# Side-chain edits in an antibody Fv against a DUF2203 family protein

The target was a DUF2203 family protein from Chloroflexota.

Target sequence (residues written without a prefix): MQTPRFSFMEPMMKYFTVEEANALLPKLEPIMKQLLDRRARASRLAQQMGDVLSDLRSNVGGPELSTLTQDFAAIERMIYKIQAHGVVIKDVNAGLLDFLSQRNGRDVYLCWKYGEEKIEYYHELHTGFAGRQHVE

Starting Fv (heavy chain H: and light chain L:, each numbered sequentially): VH: EVQLVESGGGLVQPGGSLRLSCAASGFIVSLYTMHWVRQAPGKGLEWVASIALYSSKISYADSVKGRFTISADTSKNTAYLQMNSLRAEDTAVYYCARDDILTAPYSLDYWGQGTLVTVSS VL: DIQMTQSPSSLSASVGDRVTITCRASQSILDYLAWYQQKPGKAPKLLIYSANSLQSGVPSRFSGSRSGTDFTLTISSLQPEDFATYYCQQSYNYYLNPFTFGQGTKVEIK

All structures and binding effects here are computed predictions that only experiments could confirm.

## Design 1: H:I101E + L:D31M

H:I101, in CDR-H3, lay against target F72, E76 and I79. L:D31, in CDR-L1, touched V88, formed a salt bridge with K90 and hydrogen-bonded to Y109. Replacing both was predicted to diminish binding, so the starting Fv remained the working design.

The variant could not be placed reliably on the target. A carboxylate near E76 and the loss of a charged partner for K90 were both plausible costs.

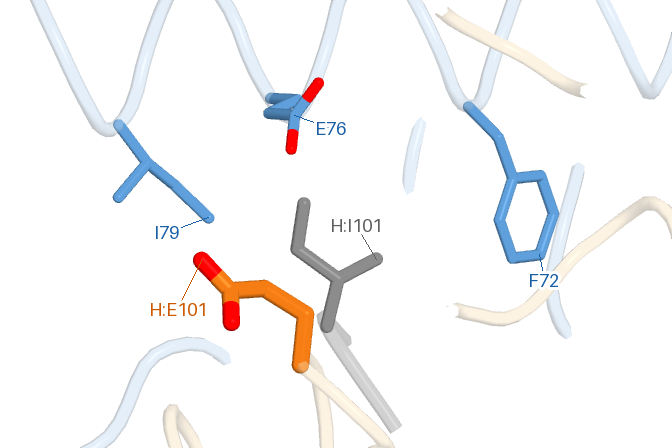
H:I101E laid onto the earlier pose, with the old side chain gray, the new one orange and target F72, E76 and I79 blue. Throughout, dashed lines are the polar contacts of just the one model drawn; the description keeps to bonds found in a majority of the models.

## Design 2: H:S30G + L:Y95L

H:S30 grazed target L65, while L:Y95, in CDR-L3, rested against F8 and Y80 and hydrogen-bonded to the latter. The pair was predicted to boost binding and entered the working design.

Glycine made no lasting contact, leucine only brushed F6, and L:D31 came near the similarly charged target D98. These contacts did not explain the gain.

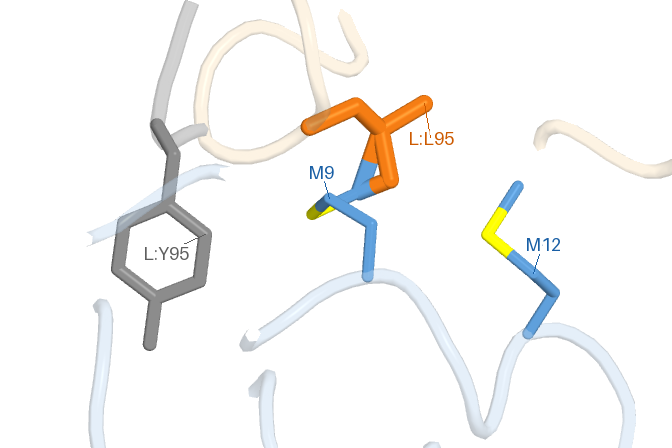
L:Y95L near target M9 and M12, with the old binder laid onto the new pose.

## Design 3: H:S55G + L:L95N

H:S55, in CDR-H2, hydrogen-bonded to target E76, and L:L95 lightly touched F6. These edits were predicted to be harmful and were dropped.

Asparagine restored a hydrogen bond to Y80, but glycine hardly reached E76. Losing the serine hydroxyl may have outweighed the new bond, or L:95 may have been better served by a nonpolar side chain.

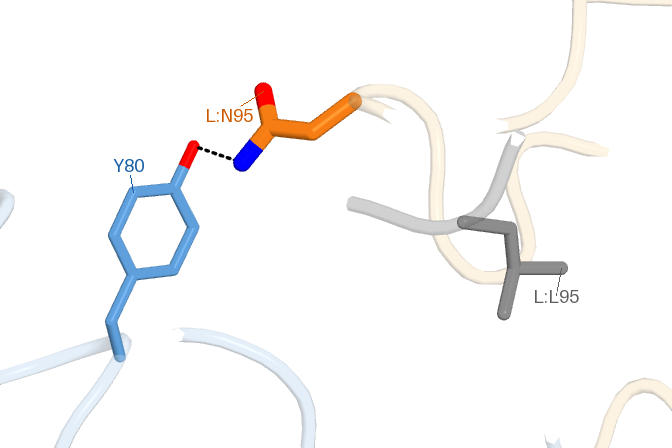
L:L95N beside target Y80, with the old binder laid onto the new pose.

## Design 4: H:K57R + H:Y106F

H:K57, in CDR-H2, formed a salt bridge with target E76, and H:Y106, in CDR-H3, leaned on Q83 and hydrogen-bonded to it. Predicted to be helpful together, both edits were carried forward.

Arginine kept the salt bridge, while phenylalanine gave up the hydrogen bond and lay against I79 as well as Q83. Elsewhere, H:Y54 reached T69, and L:D31 no longer sat close to D98. Better nonpolar cover of I79 or arginine's broader charged group might have contributed, but neither edit was tested alone.

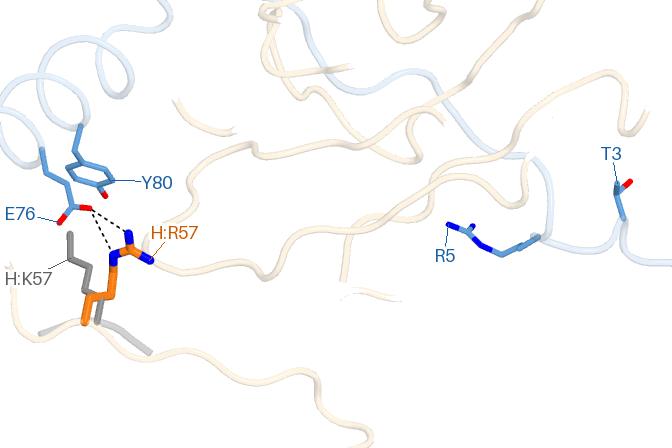
H:K57R with target T3, R5, E76 and Y80.

## Design 5: H:P105R

H:P105, in CDR-H3, made only glancing contact with target V92. This single edit was predicted to boost binding greatly and joined the working design.

Arginine itself found no consistent partner, but its neighbor H:A104 now settled against I79. Removing proline's backbone constraint may have let the loop fit better, although the contacts alone did not account for so large an effect.

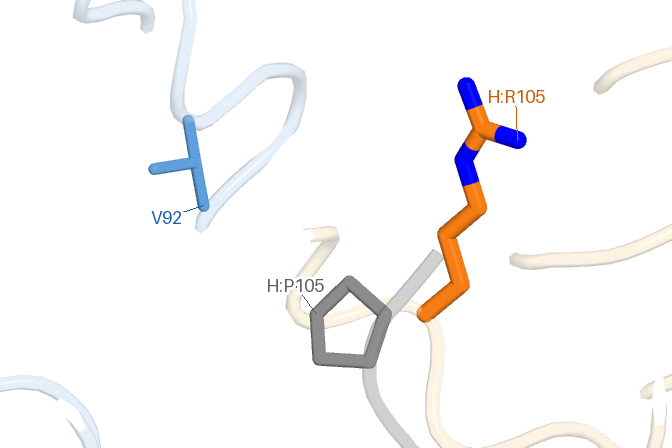
H:P105R near target V92.

## Design 6: H:I101F + H:T103I

Within CDR-H3, H:I101 contacted target F72, E76 and I79, and H:T103 skimmed V92. The combination was predicted to be very harmful and was discarded.

Phenylalanine exchanged F72 for Y80, the new isoleucine only grazed R39 and V92, and H:A104 lost I79. The ring may have been too bulky for this site, displacing the loop, though H:T103I could have shared responsibility.

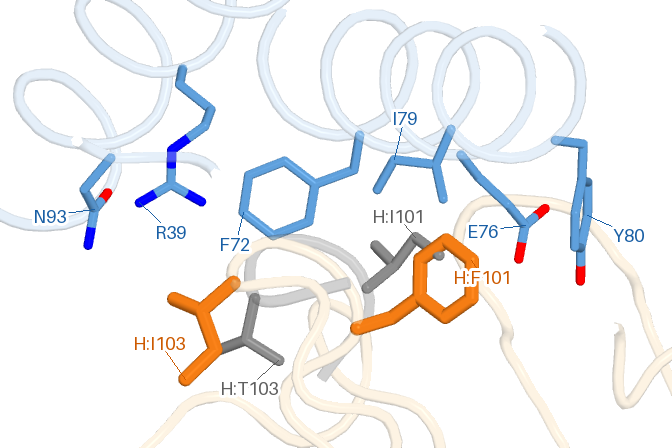
H:I101F + H:T103I among target R39, F72, E76, I79, Y80 and N93.

## Design 7: H:Y54R + L:L96I

H:Y54, in CDR-H2, covered target T69, F72, A73 and E76, hydrogen-bonding to E76. L:L96 had no regular partner. The edits were predicted to be harmless but brought no gain, so the working design stood.

Arginine retained F72 and formed a salt bridge with E76, while isoleucine brushed P4 and E10. H:A104 also reached target I89, and L:R66 reached target L125. The added contacts may have offset the loss of aromatic packing.

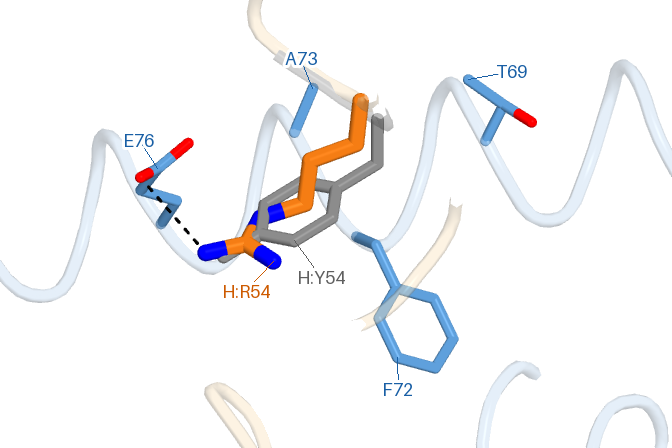
H:Y54R with target T69, F72, A73 and E76.

## Design 8: H:S55D + H:F106L

H:S55 supplied a hydrogen bond to target E76, and H:F106 rested on I79 and Q83. Binding was predicted to diminish, and neither edit was kept.

Aspartate formed a salt bridge with R77 but placed its negative charge beside E76. Leucine lost I79 and scarcely met Q83, while L:Y94 gained contact with E76. Charge repulsion, reduced packing or both were likely causes.

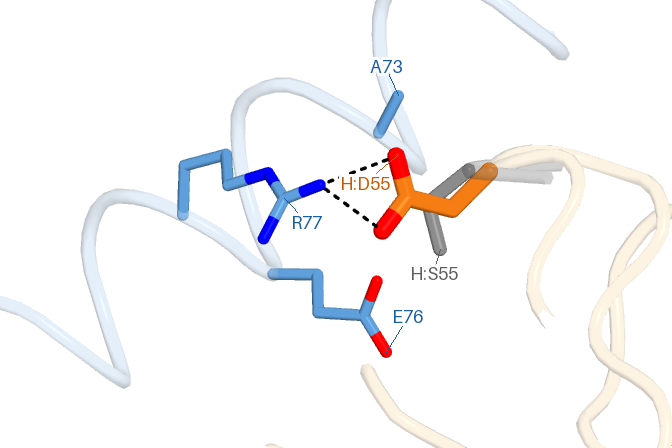
H:S55D beside target A73, E76 and R77.

## Design 9: L:Y32F

L:Y32, in CDR-L1, lay against target Q83 and hydrogen-bonded to both Q83 and the V87 backbone. Removing its hydroxyl was predicted to leave binding essentially unchanged, and the edit was not adopted.

Phenylalanine kept the packing but lost both bonds. They apparently added little, perhaps because they merely replaced bonds to water.

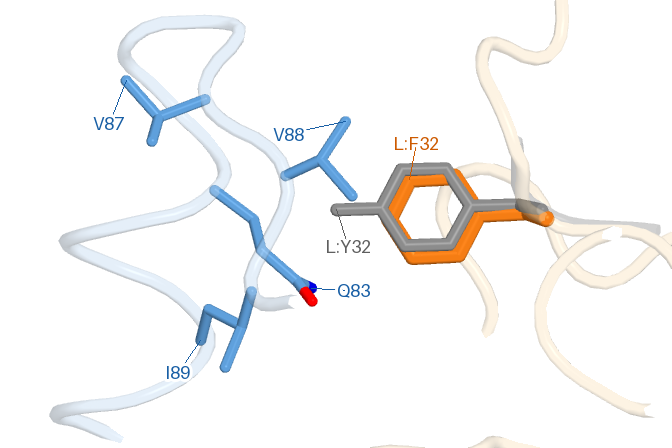
L:Y32F with target Q83, V87, V88 and I89.

## Design 10: H:I28V + L:Y94L

H:I28, in CDR-H1, touched target L65, whereas L:Y94, in CDR-L3, had no persistent contact in the working design. The pair was predicted to be neutral and was set aside.

Valine met M49 instead, and leucine grazed Y80. One small nonpolar contact seemed able to stand in for another.

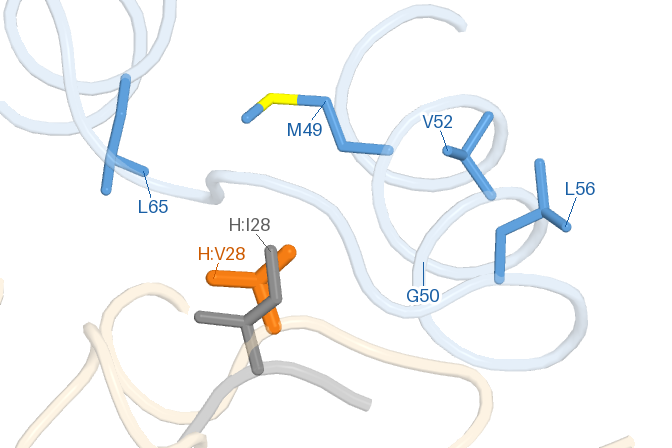
H:I28V among target M49, G50, V52, L56 and L65.

## Design 11: H:I28T + L:Y94F

These edits again replaced H:I28, next to target L65, and the unengaged L:Y94. They were predicted to be harmless, without displacing the working design.

Threonine lay against target L53, phenylalanine brushed Y80, and H:S55 gained contact with A73. Tolerance of a polar side chain suggested that H:28 was not a critical hydrophobic anchor.

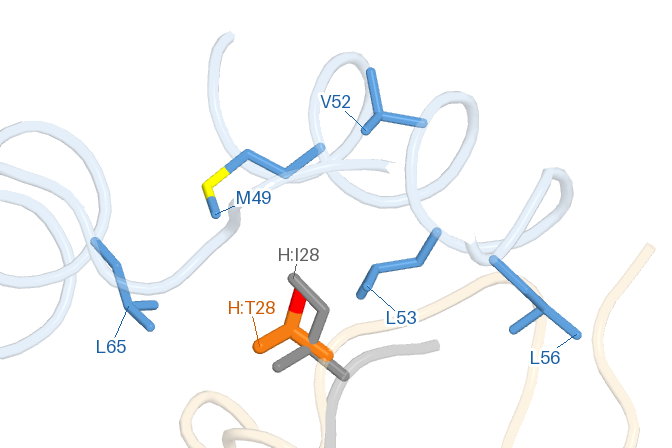
H:I28T among target M49, V52, L53, L56 and L65.

## Design 12: H:L102M + L:Y94F

H:L102, in CDR-H3, nestled against target R39, F72 and I75 and hydrogen-bonded to R39 through its backbone. L:Y94 lacked a stable partner. Predicted binding stayed about level, and the edits were not retained.

Methionine reproduced all of leucine's contacts, and phenylalanine remained unengaged. A flexible nonpolar side chain of similar size apparently filled the site equally well.

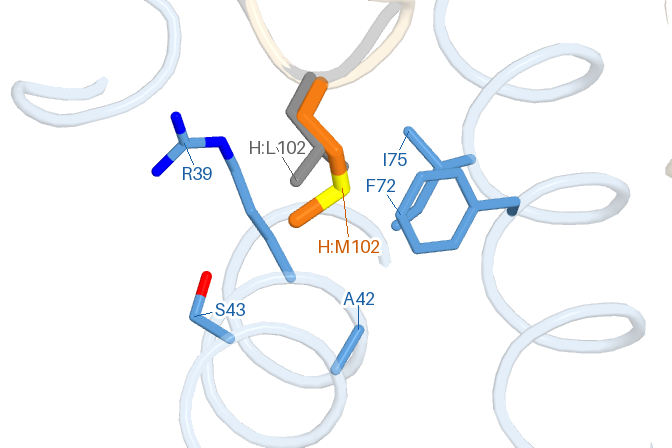
H:L102M with target R39, A42, S43, F72 and I75.

## Design 13: L:N97I

L:N97, in CDR-L3, made no sustained contact with the target. Its replacement was predicted to be neither helpful nor harmful, so asparagine stayed.

Isoleucine likewise found no partner, consistent with a position contributing little to the interface.

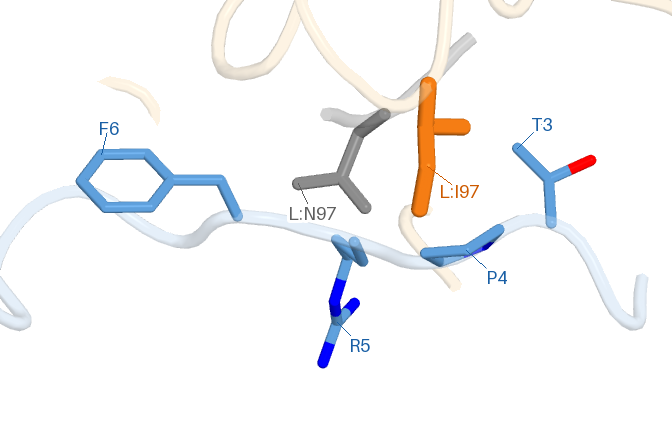
L:N97I with target T3, P4, R5 and F6.

## Design 14: H:L102D + L:S28T

H:L102 sat among target R39, F72 and I75. L:S28, in CDR-L1, touched M12 and M13 and hydrogen-bonded to the M12 backbone. The edits were predicted to diminish binding sharply and were rejected.

Aspartate kept the backbone bond and F72 contact and added a salt bridge with R39, but lost I75. Threonine retained only M13. The salt bridge probably could not repay the cost of stripping water from a charge in a largely nonpolar site, though losing M12 may also have mattered.

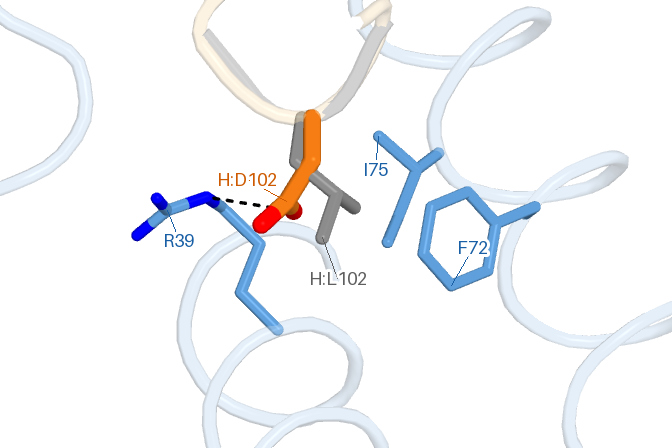
H:L102D beside target R39, F72 and I75.

## Design 15: H:L31R + H:L102Q

H:L31, in CDR-H1, contacted target L65, L68, T69 and F72, while H:L102 met R39, F72 and I75. Replacing both leucines was predicted to be harmful, and the working design was kept.

Arginine held only target L68 and F72, and glutamine kept just F72 and the backbone bond to R39. H:I28 also lost target L65, and H:I101 lost F72. The polar side chains seemed to loosen packing across this hydrophobic surface, although their separate effects were unresolved.

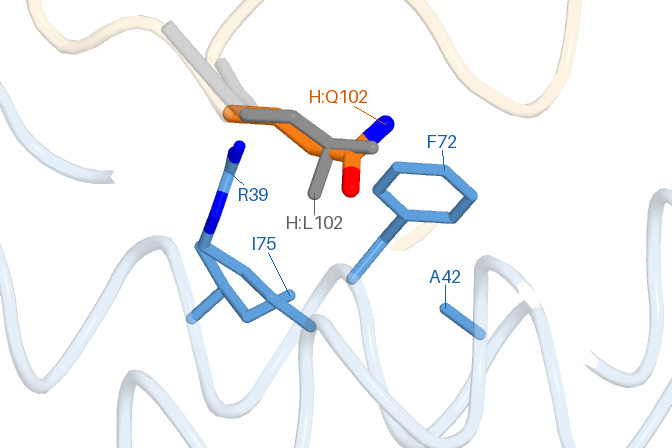
H:L102Q with target R39, A42, F72 and I75.

## Design 16: H:L31I + L:N52L

H:L31 covered target L65, L68, T69 and F72. L:N52, in CDR-L2, hydrogen-bonded to target K90 and the backbone of target L125. The pair was predicted to be harmless but offered no advantage and was not carried forward.

Isoleucine kept target L68 and F72, and the new leucine traded both hydrogen bonds for packing against target L125. H:A104 gained I89, while H:I28 lost target L65. The gains and losses may have roughly cancelled.

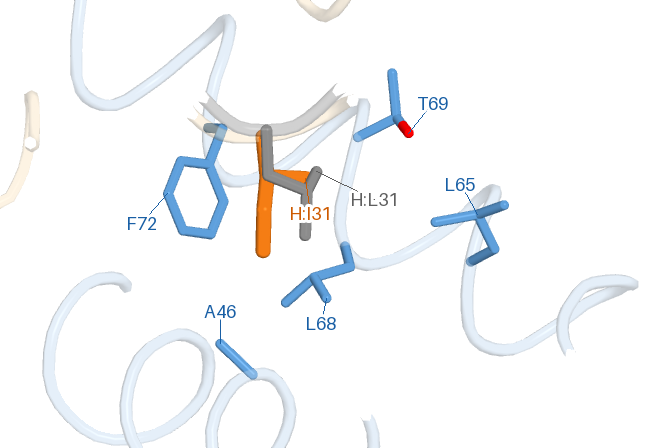
H:L31I among target A46, L65, L68, T69 and F72.

## The best design and what the predictions favored

Design 5 was the best overall, carrying H:S30G + H:K57R + H:P105R + H:Y106F + L:Y95L. It was predicted to bind far better than the starting Fv, with a confidently modelled interface.

Final sequence: VH: EVQLVESGGGLVQPGGSLRLSCAASGFIVGLYTMHWVRQAPGKGLEWVASIALYSSRISYADSVKGRFTISADTSKNTAYLQMNSLRAEDTAVYYCARDDILTARFSLDYWGQGTLVTVSS VL: DIQMTQSPSSLSASVGDRVTITCRASQSILDYLAWYQQKPGKAPKLLIYSANSLQSGVPSRFSGSRSGTDFTLTISSLQPEDFATYYCQQSYNYLLNPFTFGQGTKVEIK

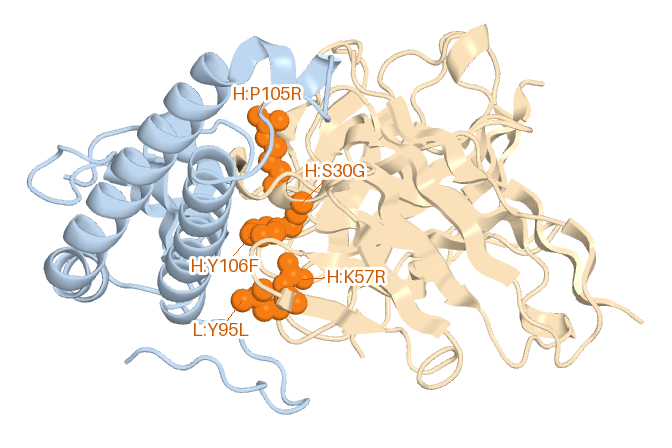
The whole final complex, with the target pale blue, the binder pale orange and side chains differing from the start as orange spheres.

The predictions favored nonpolar cover of the helical surface around target F72, I75 and I79: leucine or isoleucine at H:31, isoleucine at H:101, leucine or methionine at H:102, and phenylalanine at H:106. Around target E76, they favored hydrogen-bond donors and positive charge, with tyrosine or arginine at H:54, serine at H:55 and arginine at H:57. Arginine in place of proline at H:105 gave the only gain traceable to one edit, possibly through loop shape.

On the light chain, the favored design kept L:S28 against M12, L:D31 paired with K90, an aromatic ring at L:32 against Q83, and leucine at L:95 against Y80. H:28, L:52, L:94, L:96 and L:97 tolerated the replacements tried.

The features to avoid, all inferred from paired edits, were acidic side chains at H:55, H:101 or H:102, glycine at H:55, a bulky ring at H:101, and polar replacements for the leucines at H:31 and H:102. A new salt bridge or hydrogen bond did not by itself ensure better predicted binding, particularly when nonpolar packing was lost.